The surface this binder covers is part helix, part strand and part loop. The helix shows positively charged side chains along with small and greasy ones, the strand is rich in glycine and so exposes much of its backbone, and the loops add proline, valine and phenylalanine. It belongs to a transcription regulator AsnC/Lrp ligand binding domain-containing protein, and the chain shown may be only one domain of it. The binder is a nanobody, numbered straight along its chain rather than by an antibody scheme. Every structure and every binding outcome here is computed from modeled complexes; nothing is measured.

Target sequence: MTLPKTPPDSRALKRKVSAQILQLPGVSGIGVPKGQLTVYLEADSDDIRNRVREVLKTVSPETDVVFLVTGKFAKQDPD
Starting binder sequence: DVQLQASGGGSVQAGGSLRLSCVASQNIDDFWFMGWYRQVPGSQRERVALIDDDYTLYAGSVEGRFTISRDNAKNSIYLQMNNLKPEDSAVYYCRALGDGEYWGQGTQVTVSS

A model of the two together, with the target as the first chain:
């Protein structure tokens, strides 16, 4: 199965779930890099992962989600 | 690669207004979100506002006073800050989330009582 490149429907899906997911404590962002719904977390938390999955089951139950832990919002110096 | 330049900070009396601007070096339609964050020395950077095409989100402490907007033709987002309070004093950073995460250098906002 080939992951779709940033198709138009991916932005609609992200928009549809953003309000509920971004309000969860510890969520730093949400995006669809390379067509894959991705939720960015400040710290890894099973509770937050489960809450995100609950939102997705309601709105788009067949969508896989990837979580990336980014830590707290610290200024990142360039290499 | 992607560069974000924030401007519009300054000093203002409490109750005053400022408008921040952030210009991206590429088409902002390519980002999933852009937003404004702020940081007071010694504290963690906190989210102030986010925007994409149809969706905005505000921190509770600024809701009703701040308005985020975007102008795709100018590859820019803005933060209109009204009724400023001393606790709004901070360095404000713009952020874009797309194929990566990008931050501007920040612009200082100072509100005197």
């Amino acid at each position: 199965m080939t992951l779709p490149k940033t198709p138009p429907d991916s932005r609609a899906l992200k928009r549809k779930v953003s309000a509920q997911i971004l309000q969860l404590p510890g969520v730093s962002g949400i995006g669809v890099p390379k067509g894959q719904l991705t939720v960015y977390l400040e710290a890894d938390s099973d509770d937050i992962r489960n809450r995100v999955r609950e939102v997705l089951k309601t709105v788009s139950p067949e969508t896989d989600v990837v979580f990336l832990v980014t830590g707290k919002f610290a200024k990142q110096d360039p290499d | 690669d992607v560069q974000l330049q924030a401007s519009g900070g300054g000093s203002v009396q409490a109750g005053g207004s400022l408008r921040l601007s952030c210009v991206a070096s590429q088409n902002i339609d390519d980002f999933w979100f852009m937003g404004w964050y702020r940081q007071v020395p010694g504290s963690q950077r906190e989210r102030v506002a986010l925007i994409d095409d149809d969706y905005t989100l505000y921190a509770g402490s600024v809701e009703g006073r701040f308005t985020i907007s975007r102008d795709n033709a100018k590859n820019s987002i803005y933060l209109q800050m009204n009724n400023l309070k001393p606790e709004d004093s901070a360095v404000y950073y713009c952020r874009a989330l797309g194929d990566g995460e990008y931050w501007g250098q920040g612009t200082q906002v100072t509100v005197s009582s």

In the starting model, the binder's Asp52 and Asp54 form salt bridges with the target's Lys14 and Arg15. The binder's Tyr55 lies against the target's Ser18, Ala19 and Leu22, its Leu97 covers Gly29 and Tyr40, and its Tyr37, Arg45 and Trp103 surround Phe73. Each step below changes the working design, the best one so far. Try guessing before you read each answer.

Is the working design improved for binding the target by F31D in CDR1 together with L57K in CDR2? Yes, the prediction is a large improvement, and both substitutions are carried forward. Phe31 only grazes the target's Arg11, whereas Asp31 forms a salt bridge with Arg15 and a hydrogen bond from its backbone to Lys14. Leu57 rests on Leu22; Lys57 makes only light contact there. The binder also shifts on the surface, and Asp52 gains a hydrogen bond to Ser18. An acid among basic residues probably helps, but the two changes are not separated.

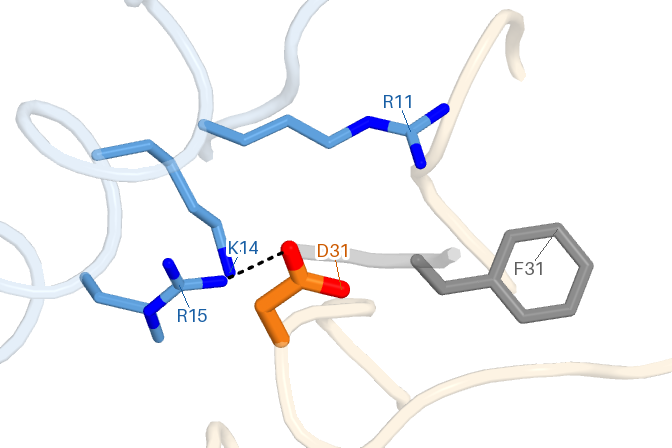
F31D, with the old side chain gray, the new one orange, and the target's Arg11, Lys14 and Arg15 blue; the old binder is laid onto the new pose. Throughout, dashed lines are the polar contacts of just the one model drawn; the text counts only contacts that most of the models share.

How would you rate R95I plus G100R, both in CDR3: helpful, harmful or neutral? Harmful, with a far poorer predicted binder, so neither is kept. The side chain of Arg95 hydrogen-bonds to the backbone of the target's Ser28 and lies against Phe73, while Gly100 sits lightly by Pro33. The model finds no dependable placement for the variant. Isoleucine cannot replace arginine's hydrogen bond, which may matter, but the pair leaves the blame unassigned.

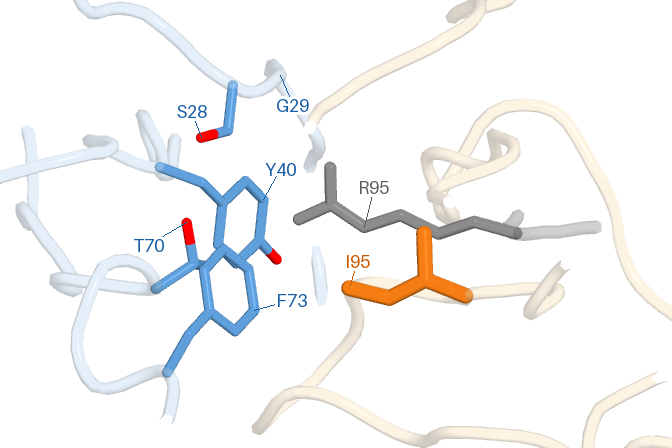
R95I, shown with the target's Ser28, Gly29, Tyr40, Thr70 and Phe73.

Suppose G98F were present in CDR3. Would this become a poorer binder of the target? No, a better one is predicted, and Phe98 joins the working design. Gly98 already pairs backbone to backbone with the target's Val32. Phe98 keeps that pairing and adds a side chain that covers Arg11 and Val32. The likely gain is the extra surface buried by a large aromatic ring where glycine has no side chain.

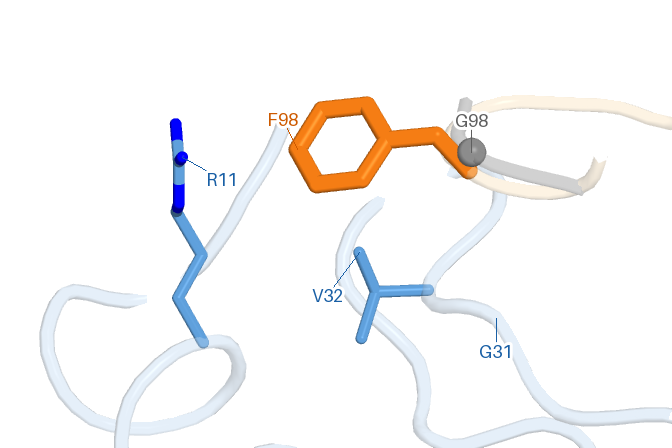
G98F, shown with the target's Arg11, Gly31 and Val32.

Could F33D, in CDR1, weaken the interaction with the target? Yes, the model expects a poorer binder, and Phe33 stays. Phe33 lies against the target's Leu22 and Gly29. Asp33 gives up both contacts, and its side chain instead hydrogen-bonds to the backbone of Ile30. That new bond apparently does not repay the cost of putting a charge where a nonpolar ring had been.

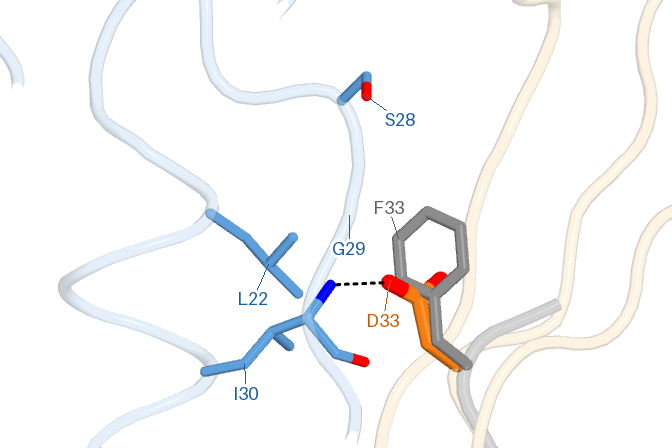
F33D, shown with the target's Leu22, Ser28, Gly29 and Ile30.

Is D31E, which lengthens the CDR1 acid by one carbon, an improvement for binding the target? No, it is a predicted step backward, and Asp31 remains. Glu31 keeps the salt bridges to the target's Arg11 and Arg15 and the backbone hydrogen bond to Lys14. It loses the close packing against Arg11, and neighboring Asp29 loses its own salt bridge to that arginine. The charge is the same, so the shorter side chain seems to fit better here.

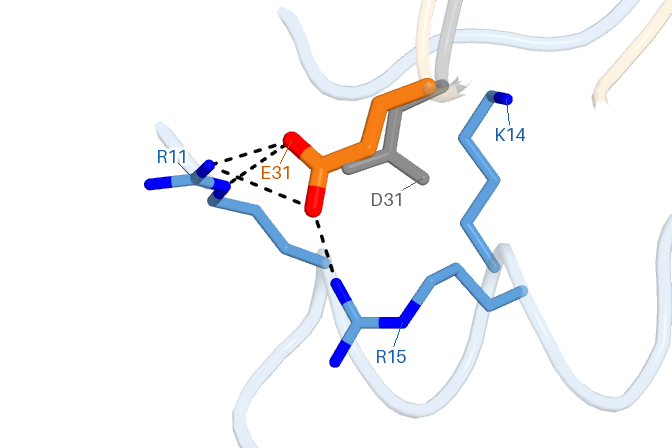
D31E, shown with the target's Arg11, Lys14 and Arg15.

Rate D31W with K57W, one in CDR1 and one in CDR2: do they help, hurt or do nothing? They hurt badly in the prediction, and the working design is unchanged. Before the swap, Asp31 bridges the target's Arg11 and Arg15, and the side chain of Lys57 hydrogen-bonds to the backbone of Leu22. With both tryptophans the model cannot settle on a reliable arrangement. Two such bulky side chains may be hard to accommodate, though which one does the damage is unknown.

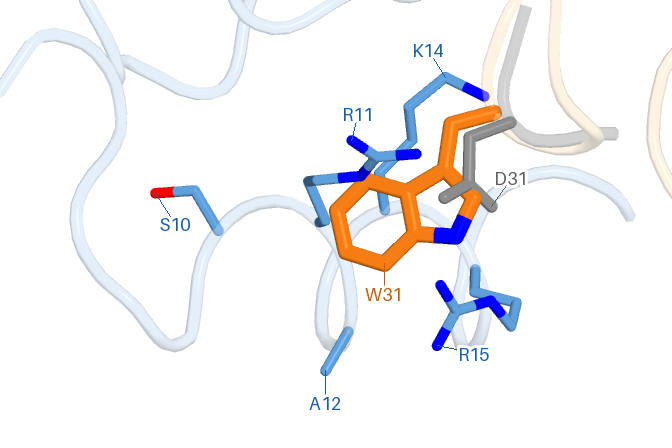
D31W, laid onto the earlier design's pose, with the target's Ser10, Arg11, Ala12, Lys14 and Arg15.

Suppose F98R were present in CDR3. Would the binder be a poorer one? Yes, a far poorer one by prediction, so Phe98 is retained. Arg98 keeps the backbone pairing with the target's Val32 and still lies along Arg11, but it no longer covers the side of Val32. Asp29 also loses its salt bridge to Arg11. The plainest inference is repulsion, since two positive charges now sit close together.

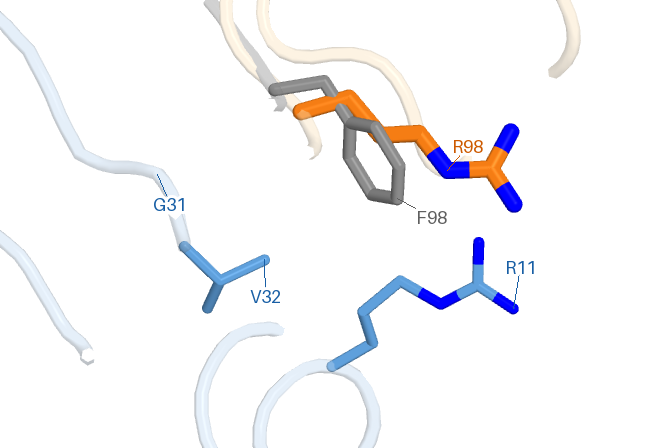
F98R, shown with the target's Arg11, Gly31 and Val32.

Could D31K in CDR1 combined with F98I in CDR3 weaken the interaction? Yes, the predicted loss is large, and both substitutions are dropped. They replace the acid that bridges Arg11 and Arg15 and the ring that covers Arg11 and Val32. The model offers no trustworthy pose to inspect. A lysine facing the target's basic helix is a likely problem, but this step cannot separate it from the effect of F98I.

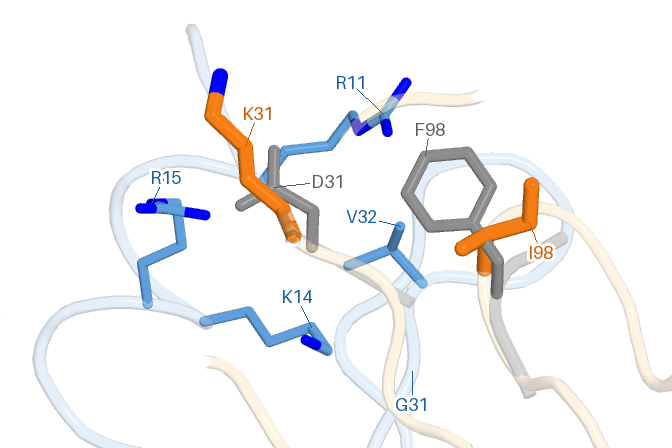
D31K and F98I, shown with the target's Arg11, Lys14, Arg15, Gly31 and Val32.

Is G100I, late in CDR3, an improvement for binding the target? No, the model predicts a much weaker binder, and Gly100 stays. Gly100 touches the target's Pro33 and Tyr40 only lightly, and Ile100 makes no lasting contact at all. Meanwhile Trp103 gains contact with Phe73. So small a change in contacts does not explain so large a drop; perhaps the loop has no room for a bulkier side chain.

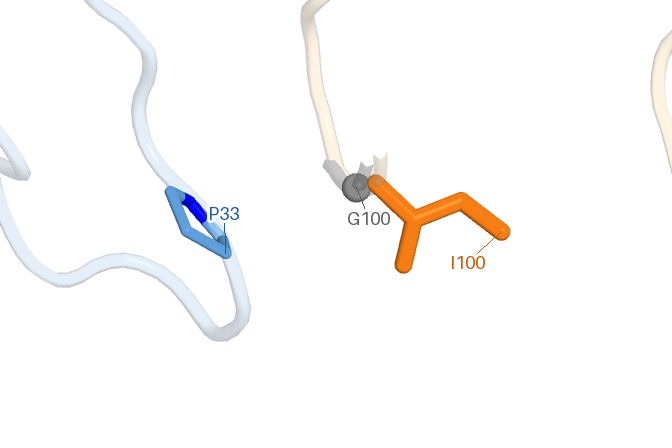
G100I, shown with the target's Pro33.

Does D29P in CDR1 rate as helpful, harmful or neutral? Neutral: predicted binding is about the same, and the working design keeps Asp29. The salt bridge from Asp29 to the target's Arg11 disappears, leaving Pro29 just grazing that residue. Asp31 picks up contact with Arg15, and Trp103 with Phe73. Asp31 still bridges Arg11, which may be why the loss costs so little.

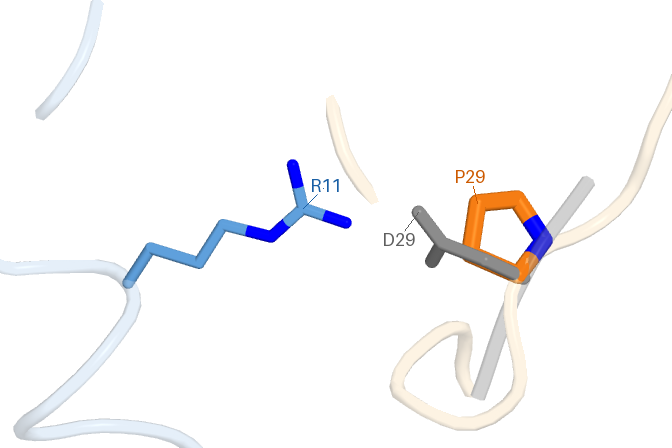
D29P, shown with the target's Arg11.

Suppose R95H and F98Q were both present in CDR3. Would this be a poorer binder of the target? Yes, much poorer in the prediction, and neither is adopted. Arg95 loses its hydrogen bond to the backbone of Ser28, and His95 finds no stable partner. Gln98 gives up the packing on Arg11 and Val32 and the backbone pairing too, keeping only light contact with Pro33 and Tyr40. Both positions lose their anchors, so the harm cannot be divided between them.

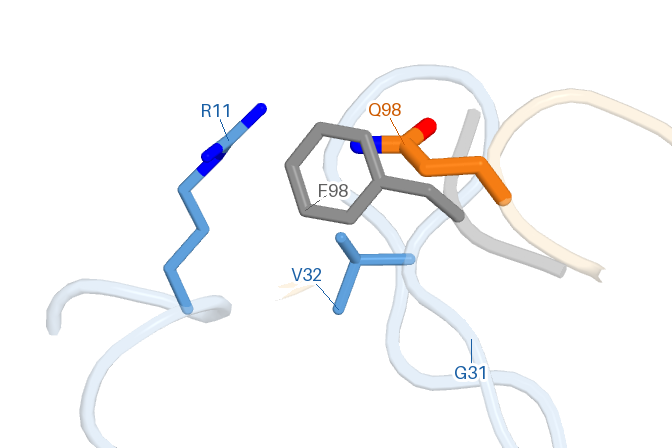
F98Q, shown with the target's Arg11, Gly31 and Val32.

Could D31F plus F33T, both in CDR1, weaken the interaction with the target? Unlikely; the prediction is about level, and the working design is left as it is. Phe31 loses the salt bridges and touches nothing consistently. Thr33 keeps contact with Gly29, and its side chain hydrogen-bonds to the backbone of Ile30. The binder shifts, and its Trp32 now covers the target's Arg11, Gly31 and Val32. That new aromatic contact may offset the lost charge pairing.

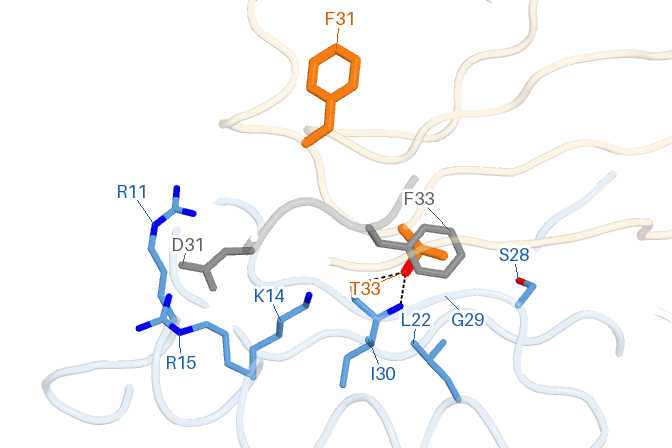
F33T and D31F, shown with the target's Arg11, Lys14, Arg15, Leu22, Ser28, Gly29 and Ile30.

Is K57S, in CDR2, better than the working design for binding the target? No, it is predicted to be on par, so Lys57 stays. The lysine side chain's hydrogen bond to the backbone of Leu22 is lost, and Ser57 makes no durable contact. Arg95 and Trp103 both gain contact with Phe73. Lys57 probably contributes little, as its position seems to lie near the rim of the contact.

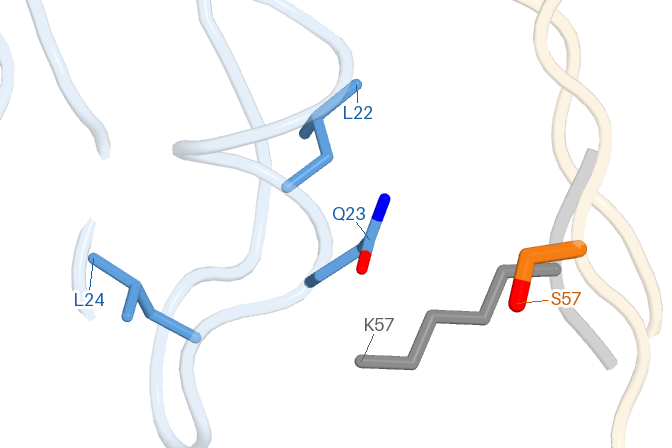
K57S, shown with the target's Leu22, Gln23 and Leu24.

How does Y55V in CDR2 rate: does it help, hurt or leave things alone? It hurts, according to the model, and Tyr55 is kept. Tyr55 spreads over the target's Ala19, Leu22 and Gln23, while Val55 reaches only Ala19. Asp52 also loses its contact with Leu22. New contacts from Phe33 to Ile30 and from Asp53 to Arg15 do not seem to make up the difference. Valine is nonpolar but probably too small to cover this patch.

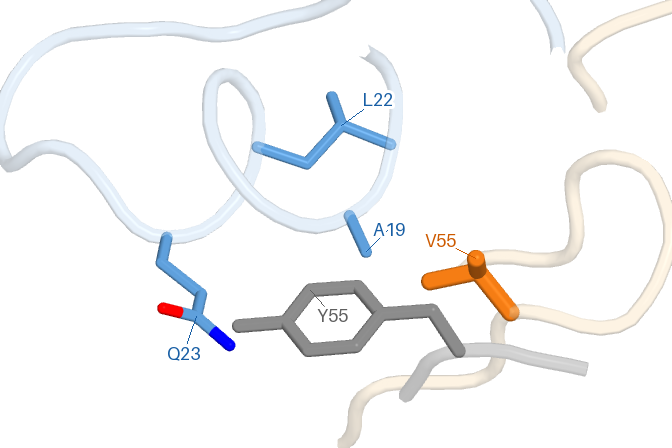
Y55V, shown with the target's Ala19, Leu22 and Gln23.

Suppose Y55D in CDR2 were joined by F98R in CDR3. Would the result be a poorer binder? Yes, far poorer by prediction, and the working design stands. The pair replaces the ring over Ala19, Leu22 and Gln23 and the ring over Arg11 and Val32, and the model has no convincing pose for the result. F98R alone already carries a large predicted penalty, so this step says little about Y55D.

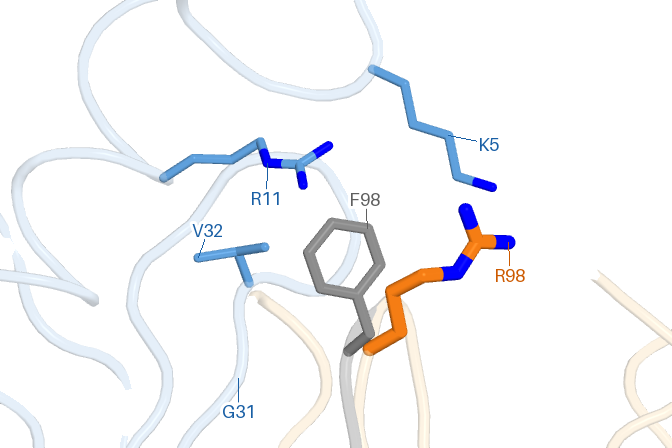
F98R, laid onto the earlier design's pose, with the target's Lys5, Arg11, Gly31 and Val32.

Could Y55N, in CDR2, weaken the interaction with the target? Yes, and the expected loss is large, so Tyr55 remains. Asn55, like valine, holds on to Ala19 alone, and Asp52 again loses Leu22. Phe33 gains Ser28 and Ile30, and Leu50 gains Leu22, without rescuing the prediction. Asparagine is both small and polar, which likely suits the greasy patch around Leu22 even less than valine does.

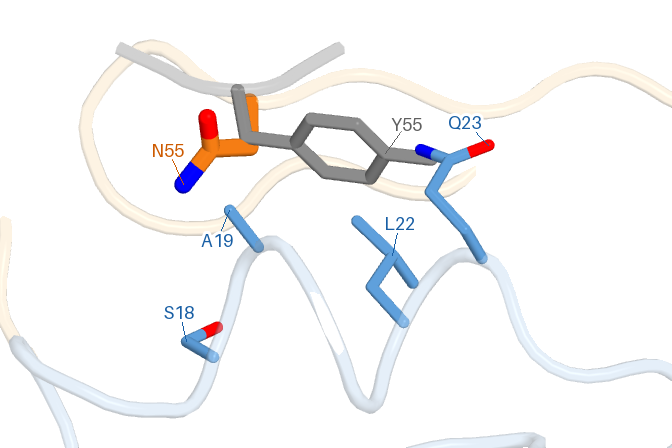
Y55N, shown with the target's Ser18, Ala19, Leu22 and Gln23.

Is the pair K57Y in CDR2 and L97Y in CDR3 an improvement for binding the target? No, it is a large step backward in the prediction, and both are set aside. Leu97 lies against the target's Gly29, Ile30 and Tyr40, and the variant has no pose firm enough to show what replaces that. A tyrosine may be too big for the space Leu97 fills, but K57Y could share the blame.

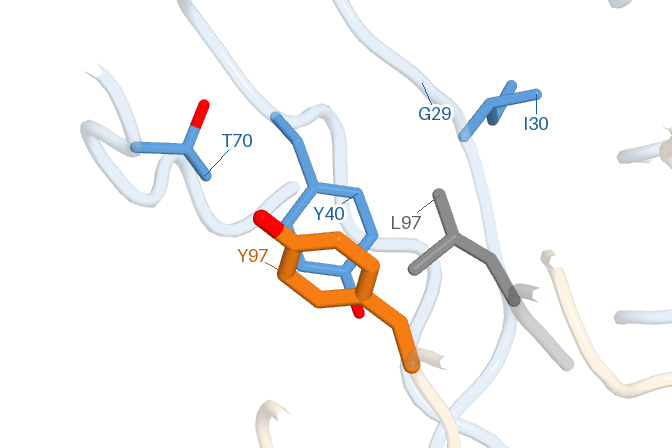
L97Y, shown with the target's Gly29, Ile30, Tyr40 and Thr70.

Rate L97I in CDR3: helpful, harmful or neutral? Helpful: a better binder is predicted, and Ile97 enters the working design. Ile97 keeps Gly29 and Tyr40 but loses Ile30, so its own contacts do not explain the gain. Elsewhere, Arg47 pairs backbone to backbone with the target's Phe73, and Arg95 and Trp103 lie against that ring. The side chain is as greasy as before but differently branched, which may let the rest settle better.

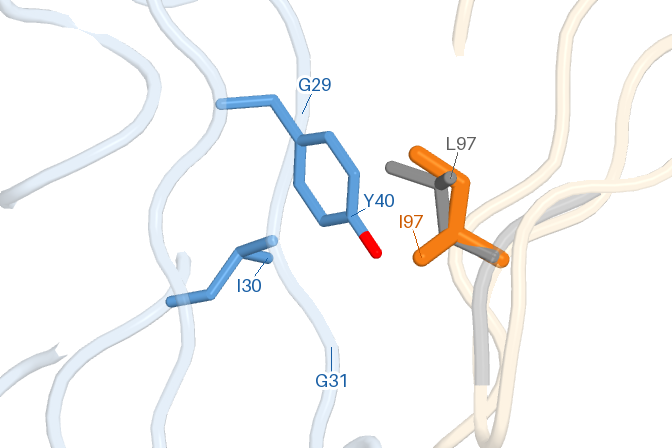
L97I, shown with the target's Gly29, Ile30, Gly31 and Tyr40.

Suppose L50G in CDR2 and F98Q in CDR3 were present. Would this be a poorer binder of the target? Yes, a far poorer one is predicted, and neither is kept. Leu50 touches Leu22 only slightly, and Gly50 not at all. Gln98 keeps the backbone pairing with Val32 but loses the packing on Arg11 and Val32. Tyr37, Arg47 and Arg95 also let go of Phe73. Losing the aromatic ring at 98 is a plausible cause, though L50G is not ruled out.

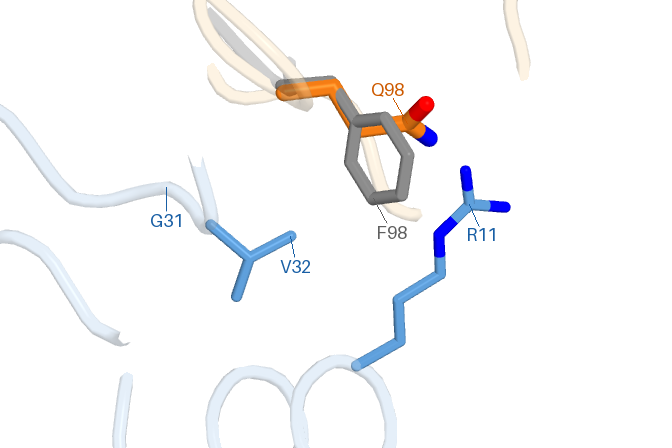
F98Q, shown with the target's Arg11, Gly31 and Val32.

The overall best is therefore the design carrying F31D, L57K, G98F and L97I, which is predicted to bind far better than the start.

Final binder sequence: DVQLQASGGGSVQAGGSLRLSCVASQNIDDDWFMGWYRQVPGSQRERVALIDDDYTKYAGSVEGRFTISRDNAKNSIYLQMNNLKPEDSAVYYCRAIFDGEYWGQGTQVTVSS

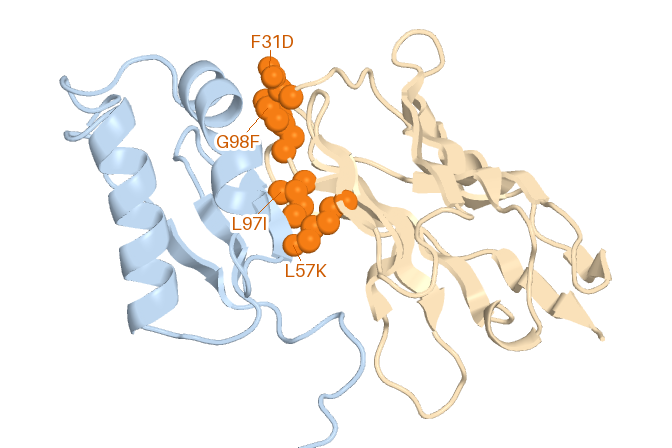
The whole final complex, with the target pale blue, the binder pale orange, and the side chains that differ from the start as orange spheres.

What does this target want from a binder? Facing the basic helix, the predictions favor a short acid at 31, where Asp31 meets Arg11, Lys14 and Arg15. Glutamate does worse, and lysine and tryptophan fail in pairs. The preference is not absolute, since phenylalanine holds level when F33T accompanies it. Asp29 appears dispensable.

Over Leu22 and its neighbors, the predictions favor a broad aromatic at 55; valine is too little and asparagine worse still. Phenylalanine at 33 beats aspartate, while threonine is tested only alongside D31F. Position 57 tolerates lysine or serine, but the pairs that put a large aromatic there fail.

In CDR3, the predictions favor phenylalanine at 98, over Arg11 and Val32. Arginine there is strongly disfavored, and glutamine appears only in failing pairs. Isoleucine edges out leucine at 97, and glycine at 100 is best left alone. Arg95, bonded to the backbone of Ser28, looks worth keeping, though it is changed only in pairs. Around Phe73, Tyr37, Arg47 and Trp103 make contact in the final model but are never varied, so their worth remains open.

Above all, avoid adding positive charge near Arg11, shrinking the ring at 55, or crowding the glycine at 100.